# Substitutions in a minibinder against a thioredoxin-like fold protein

Target, a thioredoxin-like fold domain-containing protein: MASLIPPVNSHDHIAGGTSAATELVEYGDFQCPYCAAAFLIVKEVQQRAGETLKFVFRNFPLSESHEYAMDAALAAEAASRQGKYWEMFDALYSHQQLFSETLFSRLAKELDLDPEKFREDMEDNTLLSKVEADFESGVRSGVNGTPTFFINGKRYNGDYSLLTSAIPH

Starting binder, 82 residues: RHRRRRRRRVRRFFRRLLRRLRRRLDEQGDDRYDEILEELEERMDAIGDDDGDDEEFFSVFREFLRVYRRIMDDIFERERRR

Predicted complex (target, then binder):
């Protein structure tokens, strides 16, 4: 039986109510088409649930298949260092079809990030280690593809298009 | 440039996963996978300099990830029984 390992902790990026009764964790890849579809569904769930939902995204880049998946994960982590994790999260999925060597710096500029700090953070081994640790935690939790969801620490095995029905509001 | 940076990051990740996997197998005295892991390591190391074919490089990494997941599932199964 696959449980979320580790449980949500202070190293996670949390959206919504920090004391929410329902916790939704996604292991995802910013270059995965299924994750881009799920992104829209998660936004609907978040809108309906408001402060009763805590949402966490953990990196699971399929680097063997997706040329820019690691770059995108690092871009979100770098943006977090300037207080813009969720803004970059949204921008990455909104521009998934445009991923290129130069897109991430353009998004950082649109979000008013310090461009030199962003560039340095994209090459920071500490952030790379965070992404790698997320991936390893996914394997420990039984993740074998993206997107994979956990509700209150238990793997959600349903169709992600049905998450709206699975999450109280 | 981007291609070279991507290979470096994937190789770093490969080595991290391989090192941790070997440590876990050693803790269990399990040598069943030594030959396949050594072969994958040799293949990964051989591609890094002047081979321009990303398909071969990522094919090796993809194969490694399949083996890695299989072994980790086996390890988790054994740990649950303790």
């Amino acid at each position: 039986m696959a449980s979320l390992i580790p449980p949500v902790n202070s190293h996670d990026h949390i959206a919504g109510g920090t004391s929410a009764a329902t916790e939704l964790v996604e292991y995802g890849d910013f270059q995965c088409p299924y994750c881009a579809a799920a992104f829209l569904i998660v936004k609907e769930v978040q809108q309906r649930a408001g402060e009763t939902l805590k949402f966490v995204f953990r990196n699971f880049p399929l680097s063997e298949s997706h040329e820019y998946a690691m770059d995108a994960a690092l871009a979100a982590e770098a943006a977090s260092r300037q207080g813009k994790y969720w803004e970059m999260f949204d921008a990455l999925y909104s521009h998934q079809q445009l991923f290129s060597e130069t897109l991430f710096s353009r998004l950082a500029k649109e979000l008013d990030l310090d461009p030199e700090k962003f560039r340095e953070d994209m090459e920071d081994n500490t952030l790379l280690s965070k992404v790698e640790a997320d991936f390893e935690s996914g394997v420990r939790s039984g993740v074998n593809g993206t997107p994979t969801f956990f509700i209150n620490g238990k793997r959600y095995n349903g169709d992600y298009s049905l998450l709206t029905s699975a999450i109280p509001h | 440039r981007h291609r070279r940076r991507r290979r470096r990051r994937v190789r770093r990740f490969f080595r991290r996963l391989l090192r941790r996997l070997r440590r876990r197998l050693d803790e269990q005295g399990d040598d069943r996978y030594d030959e396949i892991l050594e072969e994958l390591e040799e293949r990964m190391d051989a591609i890094g300099d002047d081979d321009g074919d990303d398909e071969e490089f990522f094919s090796v990494f993809r194969e490694f990830l399949r083996v890695y997941r299989r072994i980790m599932d086996d390890i988790f199964e054994r740990e649950r029984r303790r």

The site combined acidic target residues, including E64, E67, D71, E123, E132 and E136, with nonpolar ones such as L74, L128, F135 and V139. The binder met it mainly through its arginine-rich first helix and its third helix. All structures and binding outcomes here were computational estimates, and none was measured.

Each mutant was built on and compared with the baseline, the best design up to that point.

## 1. H2Y

Binder H2, at the start of the first helix, lay against target E67, Y68 and E101. With tyrosine there, the mutant was predicted to bind more weakly. It had no reliable pose from which to read a cause, and the starting design remained the baseline.

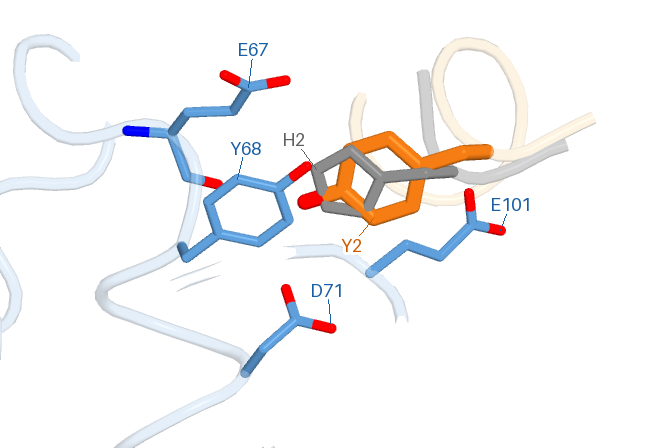
H2Y laid onto the earlier pose near target E67, Y68, D71 and E101, with the old side chain gray, the new one orange and target residues blue. Throughout, dashed lines are the polar contacts of just the one model drawn; the text goes by what most predictions agree on, which may be fewer bonds.

## 2. R6T

Binder R6, one turn along, hydrogen-bonded to the backbone of target S63 and rested on E67. Predicted binding was weaker with threonine, and the placement was uncertain. A short, neutral side chain probably could not reach that backbone or complement the nearby glutamates.

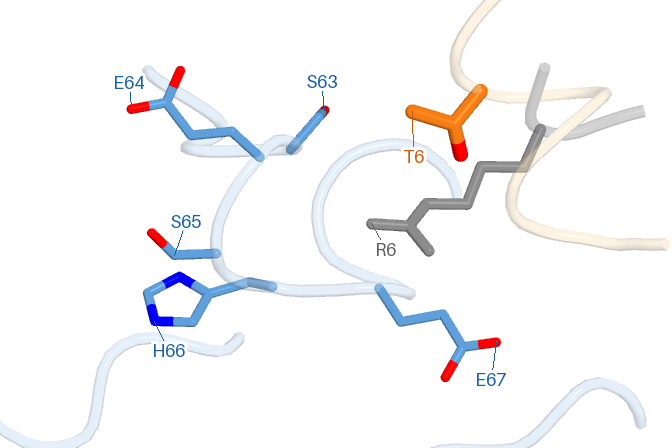
R6T beside the target loop from S63 to E67.

## 3. R6W

Tryptophan replaced the same arginine facing target S63 and E67. This mutant was predicted to bind far more weakly. No dependable pose emerged, but bulk was apparently no replacement for a flexible, charged hydrogen-bond donor.

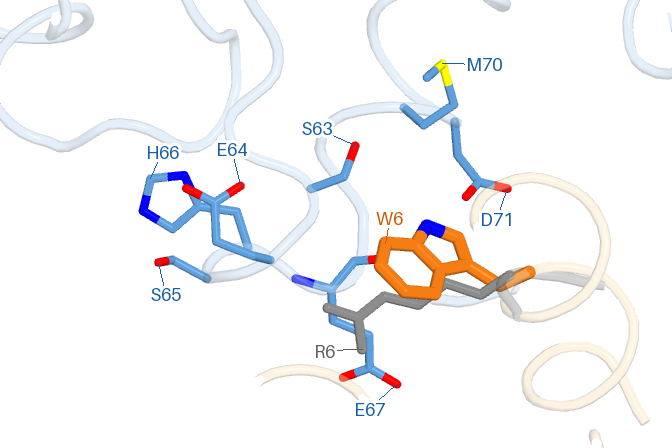
R6W laid onto the earlier pose near target S63, E67, M70 and D71.

## 4. R6N

Asparagine put a small amide where binder R6 had reached the target S63 backbone. Much weaker binding was predicted, again with an unresolved pose. Asparagine can donate hydrogen bonds, so the result suggested that reach or charge also mattered.

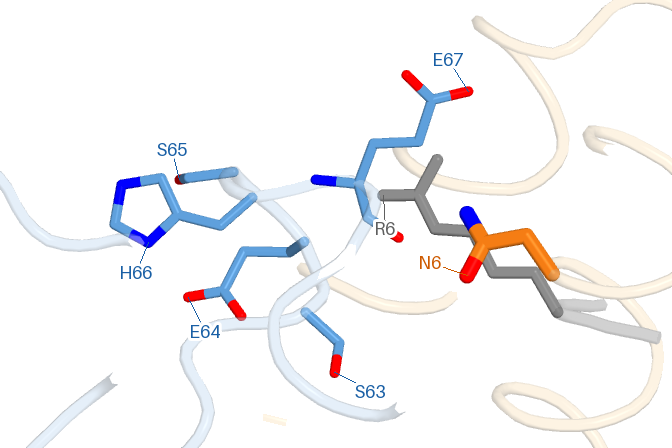
R6N with target S63, E64, H66 and E67.

## 5. R6M/F13L

Methionine replaced R6 at the target S63 loop, and leucine replaced binder F13, which lay on target E132 and F135. The pair was predicted to bind far more weakly and could not be placed reliably. Losing arginine fitted the earlier results, although the smaller side chain at position 13 may have contributed.

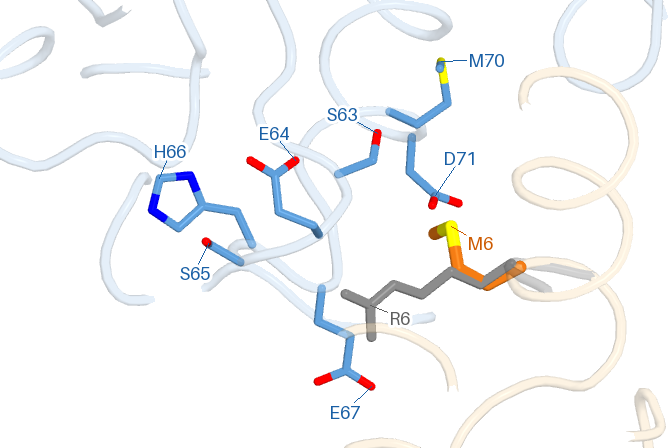
R6M laid onto the earlier pose near target S63, E67, M70 and D71.

## 6. R16L/F76R

Binder R16, in the first helix, formed salt bridges with target E132 and E136, while F76, in the third, rested on target R140. The double mutant was predicted to bind far more tightly and became the baseline.

L16 settled against target L128 and E132, and R76 hydrogen-bonded to the R140 backbone. Binder F13 gained contact with target M70 and V131, and binder L17 with E132. Meanwhile, binder R12 gave up its bonds to target N125, S129 and E132. Better nonpolar packing may have outweighed the lost salt bridges, but neither substitution was tested alone.

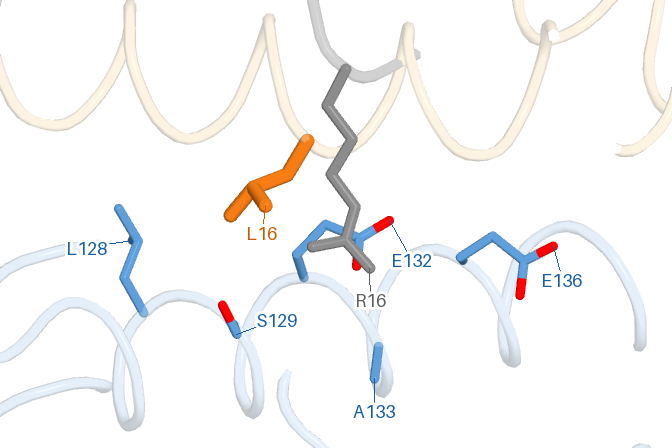
R16L with target L128, S129, E132, A133 and E136.

## 7. R24K/R62Q

Binder R24 lay against target R140 despite their like charges, and binder R62, in the third helix, touched target E64 and hydrogen-bonded to its backbone. Predicted binding became much weaker. Neither K24 nor Q62 held a lasting contact. Binder R12 regained target S129 and E132, but binder R9 left L74 and F13 left M70. The arginines may have steadied the edges of the interface, though their shares could not be separated.

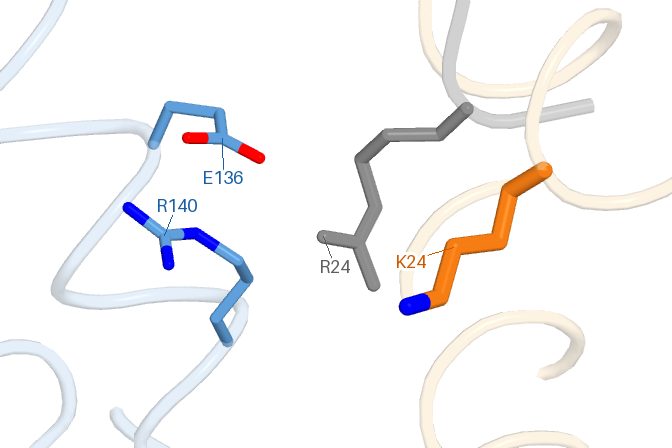
R24K beside target E136 and R140.

## 8. F61K/R76A

In the binder's third helix, F61 leaned on target E64 and R76 bonded to the target R140 backbone. The mutant was expected to bind far more weakly. Its pose was too uncertain to show whether losing the ring, the hydrogen bond or both was responsible.

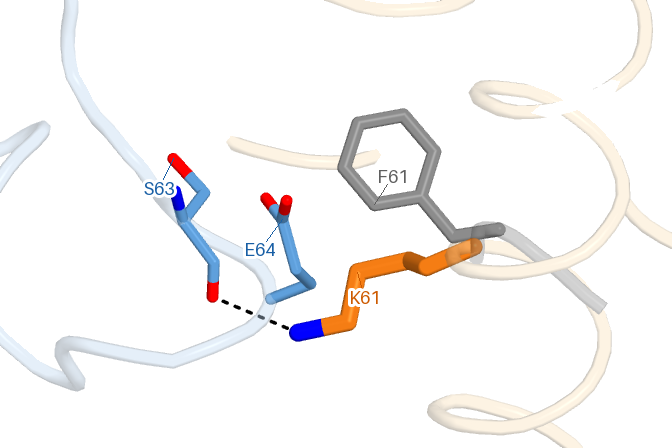
F61K beside target S63 and E64.

## 9. R6I/R62N

These substitutions replaced the binder arginines that bonded to the backbone of target S63 and E64, respectively. Far weaker binding was predicted, with no trustworthy pose. Removing both positive charges from this acidic loop was a plausible cause.

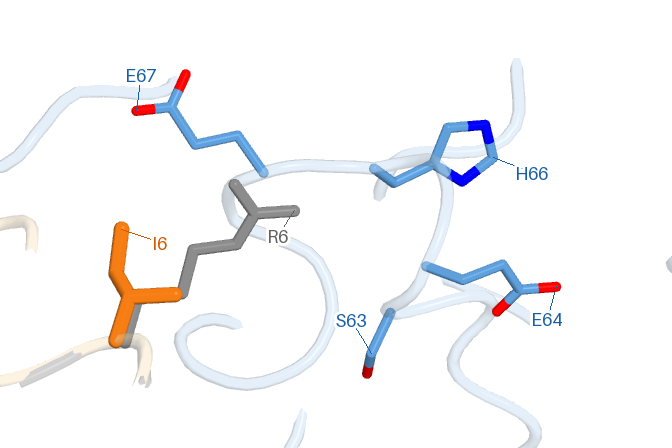
R6I laid onto the earlier pose near target S63, E64, H66 and E67.

## 10. R9K

Binder R9 formed salt bridges with target D71 and E123, bonded to the M122 backbone and touched M70 and L74. The lysine mutant was predicted to bind about as tightly as the baseline, which was retained.

The pose, however, was different. K9 lay against target L62, F135, V139 and N144, hydrogen-bonding to N144 and the V143 backbone. The similar outcome therefore did not show that lysine could do arginine's original job.

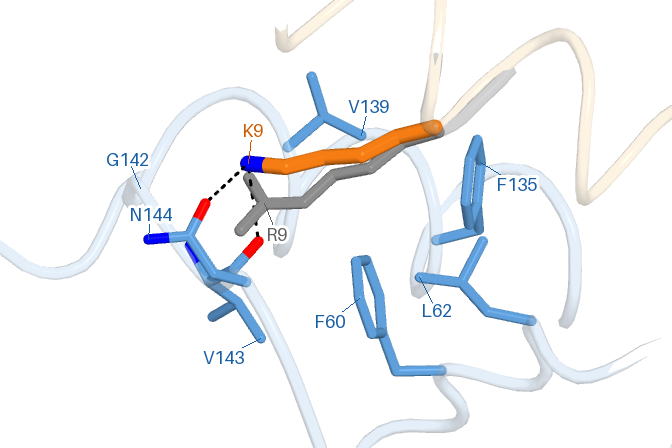
R9K near target F135, V139, V143 and N144, with the old binder laid onto the new pose.

## 11. L16M

Binder L16 sat against target L128 and E132. Methionine gave much weaker predicted binding. The binder shifted, taking M16 to target P61, L62 and S63, while binder F13 lost target V131 and binder L17 and R20 lost E132. Leucine's compact, branched shape may have held the helix in register better than a flexible chain.

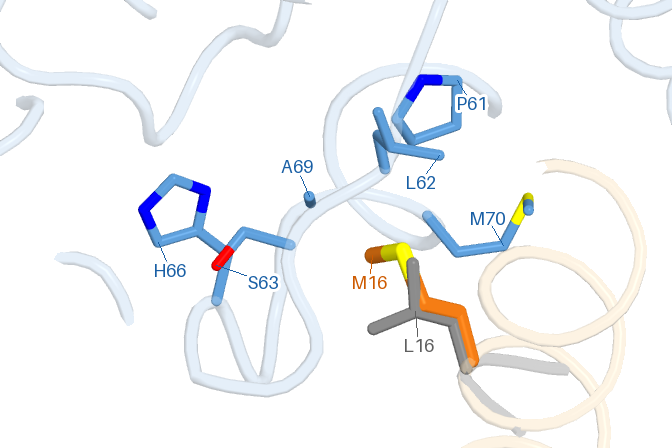
L16M near target P61, L62 and S63, with the old binder laid onto the new pose.

## 12. H2Y

In the R16L/F76R baseline, binder H2 hydrogen-bonded to target E67 and touched Y68 and E101. Here the tyrosine mutant was predicted to bind more tightly, and it became the baseline.

Y2 still lay against those residues, now bonding to the E67 backbone, and also reached target D71 with packing and a hydrogen bond. Its longer, hydroxyl-tipped ring seemed suited to that span. Since the same substitution had fared worse in the starting design, the benefit may have depended on how R16L/F76R seated the binder.

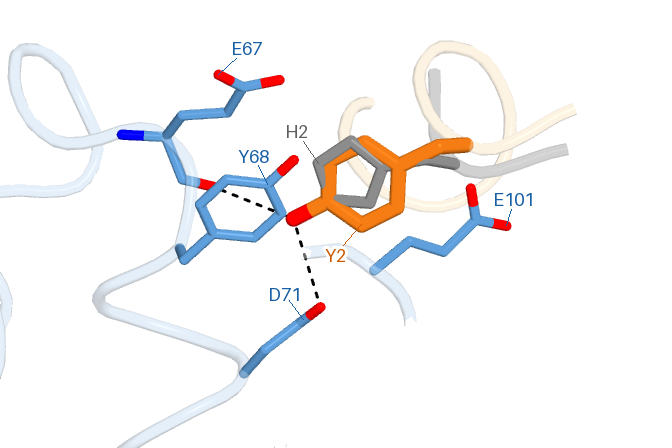
H2Y with target E67, Y68, D71 and E101.

## 13. Y2L/R9V

Binder Y2 and R9 both engaged target D71, with Y2 also bonding to the E67 backbone and R9 to E123 and the M122 backbone. The mutant was predicted to bind far more weakly. In a different pose, L2 had no persistent partner and V9 lay against target F60, L62, F135 and N144. Neither side chain could hydrogen-bond, which probably left the acidic patch without an anchor.

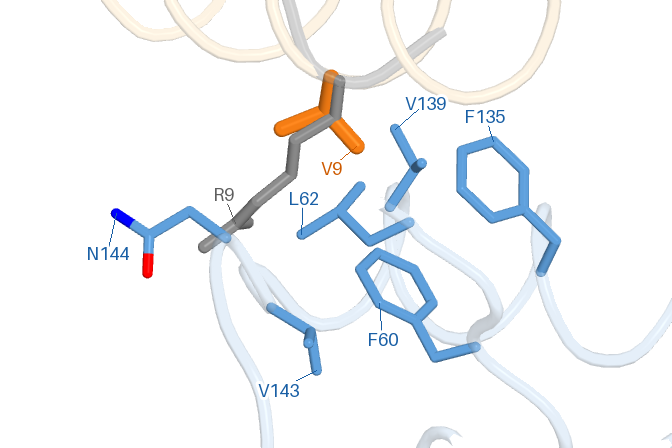
R9V near target F60, L62, F135 and N144, with the old binder laid onto the new pose.

## 14. S59A/M72L

In the third helix, binder S59 had no regular target contact, while M72 lay on target E136, V139 and R140. Predicted binding was essentially unchanged, so the baseline stayed.

A59 remained clear of the target, and L72 kept V139 and R140 but not E136. Binder R12 gained a salt bridge to target E123, binder F58 reached target E64, and binder Y68 reached target F135. Leucine appeared to preserve the packing that mattered.

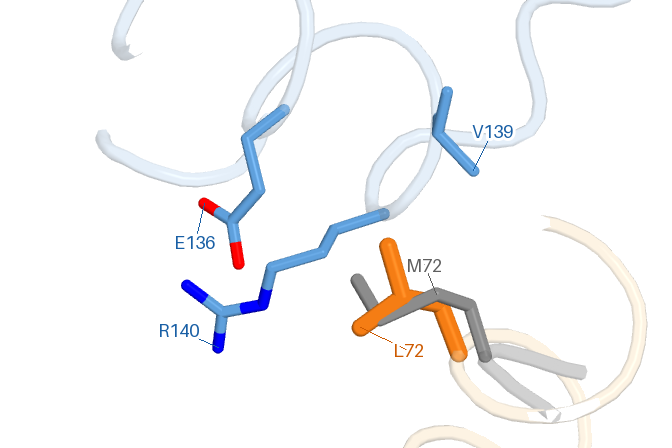
M72L with target E136, V139 and R140.

## 15. R6Q/L17S

Binder R6 bonded to the backbone of target S63 and E67, and binder L17 rested on target E132 and F135. The prediction was for much weaker binding.

Q6 only grazed target E67 and Y68, while S17 hydrogen-bonded to E132 but lost F135. Binder Y2 also lost its E67 backbone bond and its packing on D71, and binder M72 lost target E136. The new hydrogen bond apparently could not offset these losses, which could not be assigned to either substitution alone.

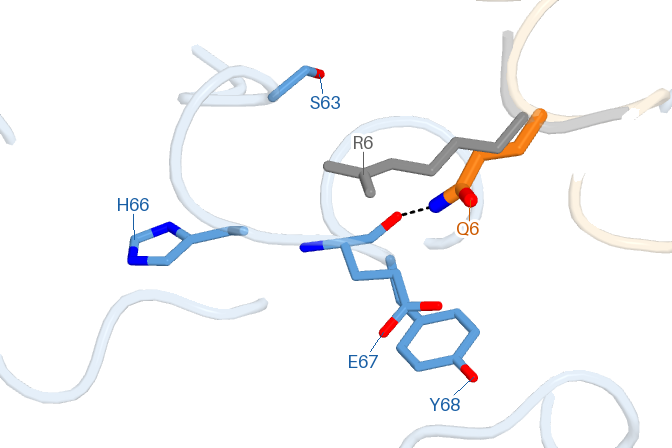
R6Q with target S63, H66, E67 and Y68.

## The final design

The best design was mutant 12, carrying H2Y/R16L/F76R. It had a confidently modelled interface and was predicted to bind far more tightly than the start.

Final binder: RYRRRRRRRVRRFFRLLLRRLRRRLDEQGDDRYDEILEELEERMDAIGDDDGDDEEFFSVFREFLRVYRRIMDDIRERERRR

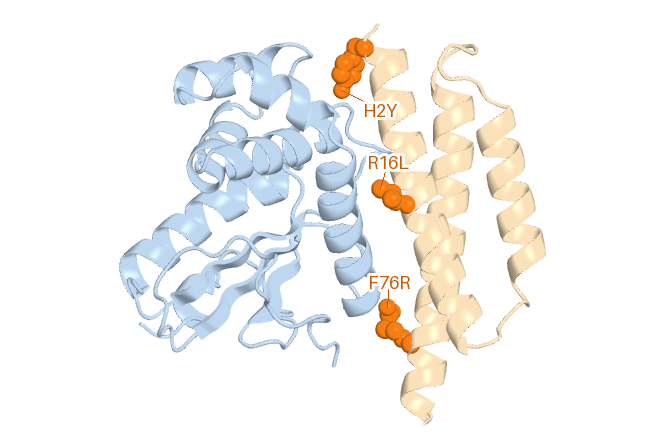
The final complex, with the target pale blue, the binder pale orange and the side chains that differ from the start as orange spheres.

## What the target wants from a binder

At the acidic end of the site, the predictions favored long hydrogen-bond donors. Binder R6 reached the backbone of target S63 and E67, and every mutant replacing it fared worse. R9 bridged target D71 and E123, and both mutants lacking it changed pose. Tyrosine at position 2 suited target E67 and D71, but helped only in the R16L/F76R background.

In the middle, the models favored nonpolar side chains, with binder F13, L16 and L17 covering target M70, L128, V131 and F135. Position 16 preferred leucine to methionine, whereas position 72, over target V139, appeared to accept either.

Around the edges, the predictions supported keeping binder R24 and R76 near target R140, and F61 and R62 at target E64, though this evidence came only from paired substitutions. They argued against stripping arginines from the S63 loop contacts, trading nonpolar packing for a small polar residue, or assuming that a chemically similar side chain would preserve the pose.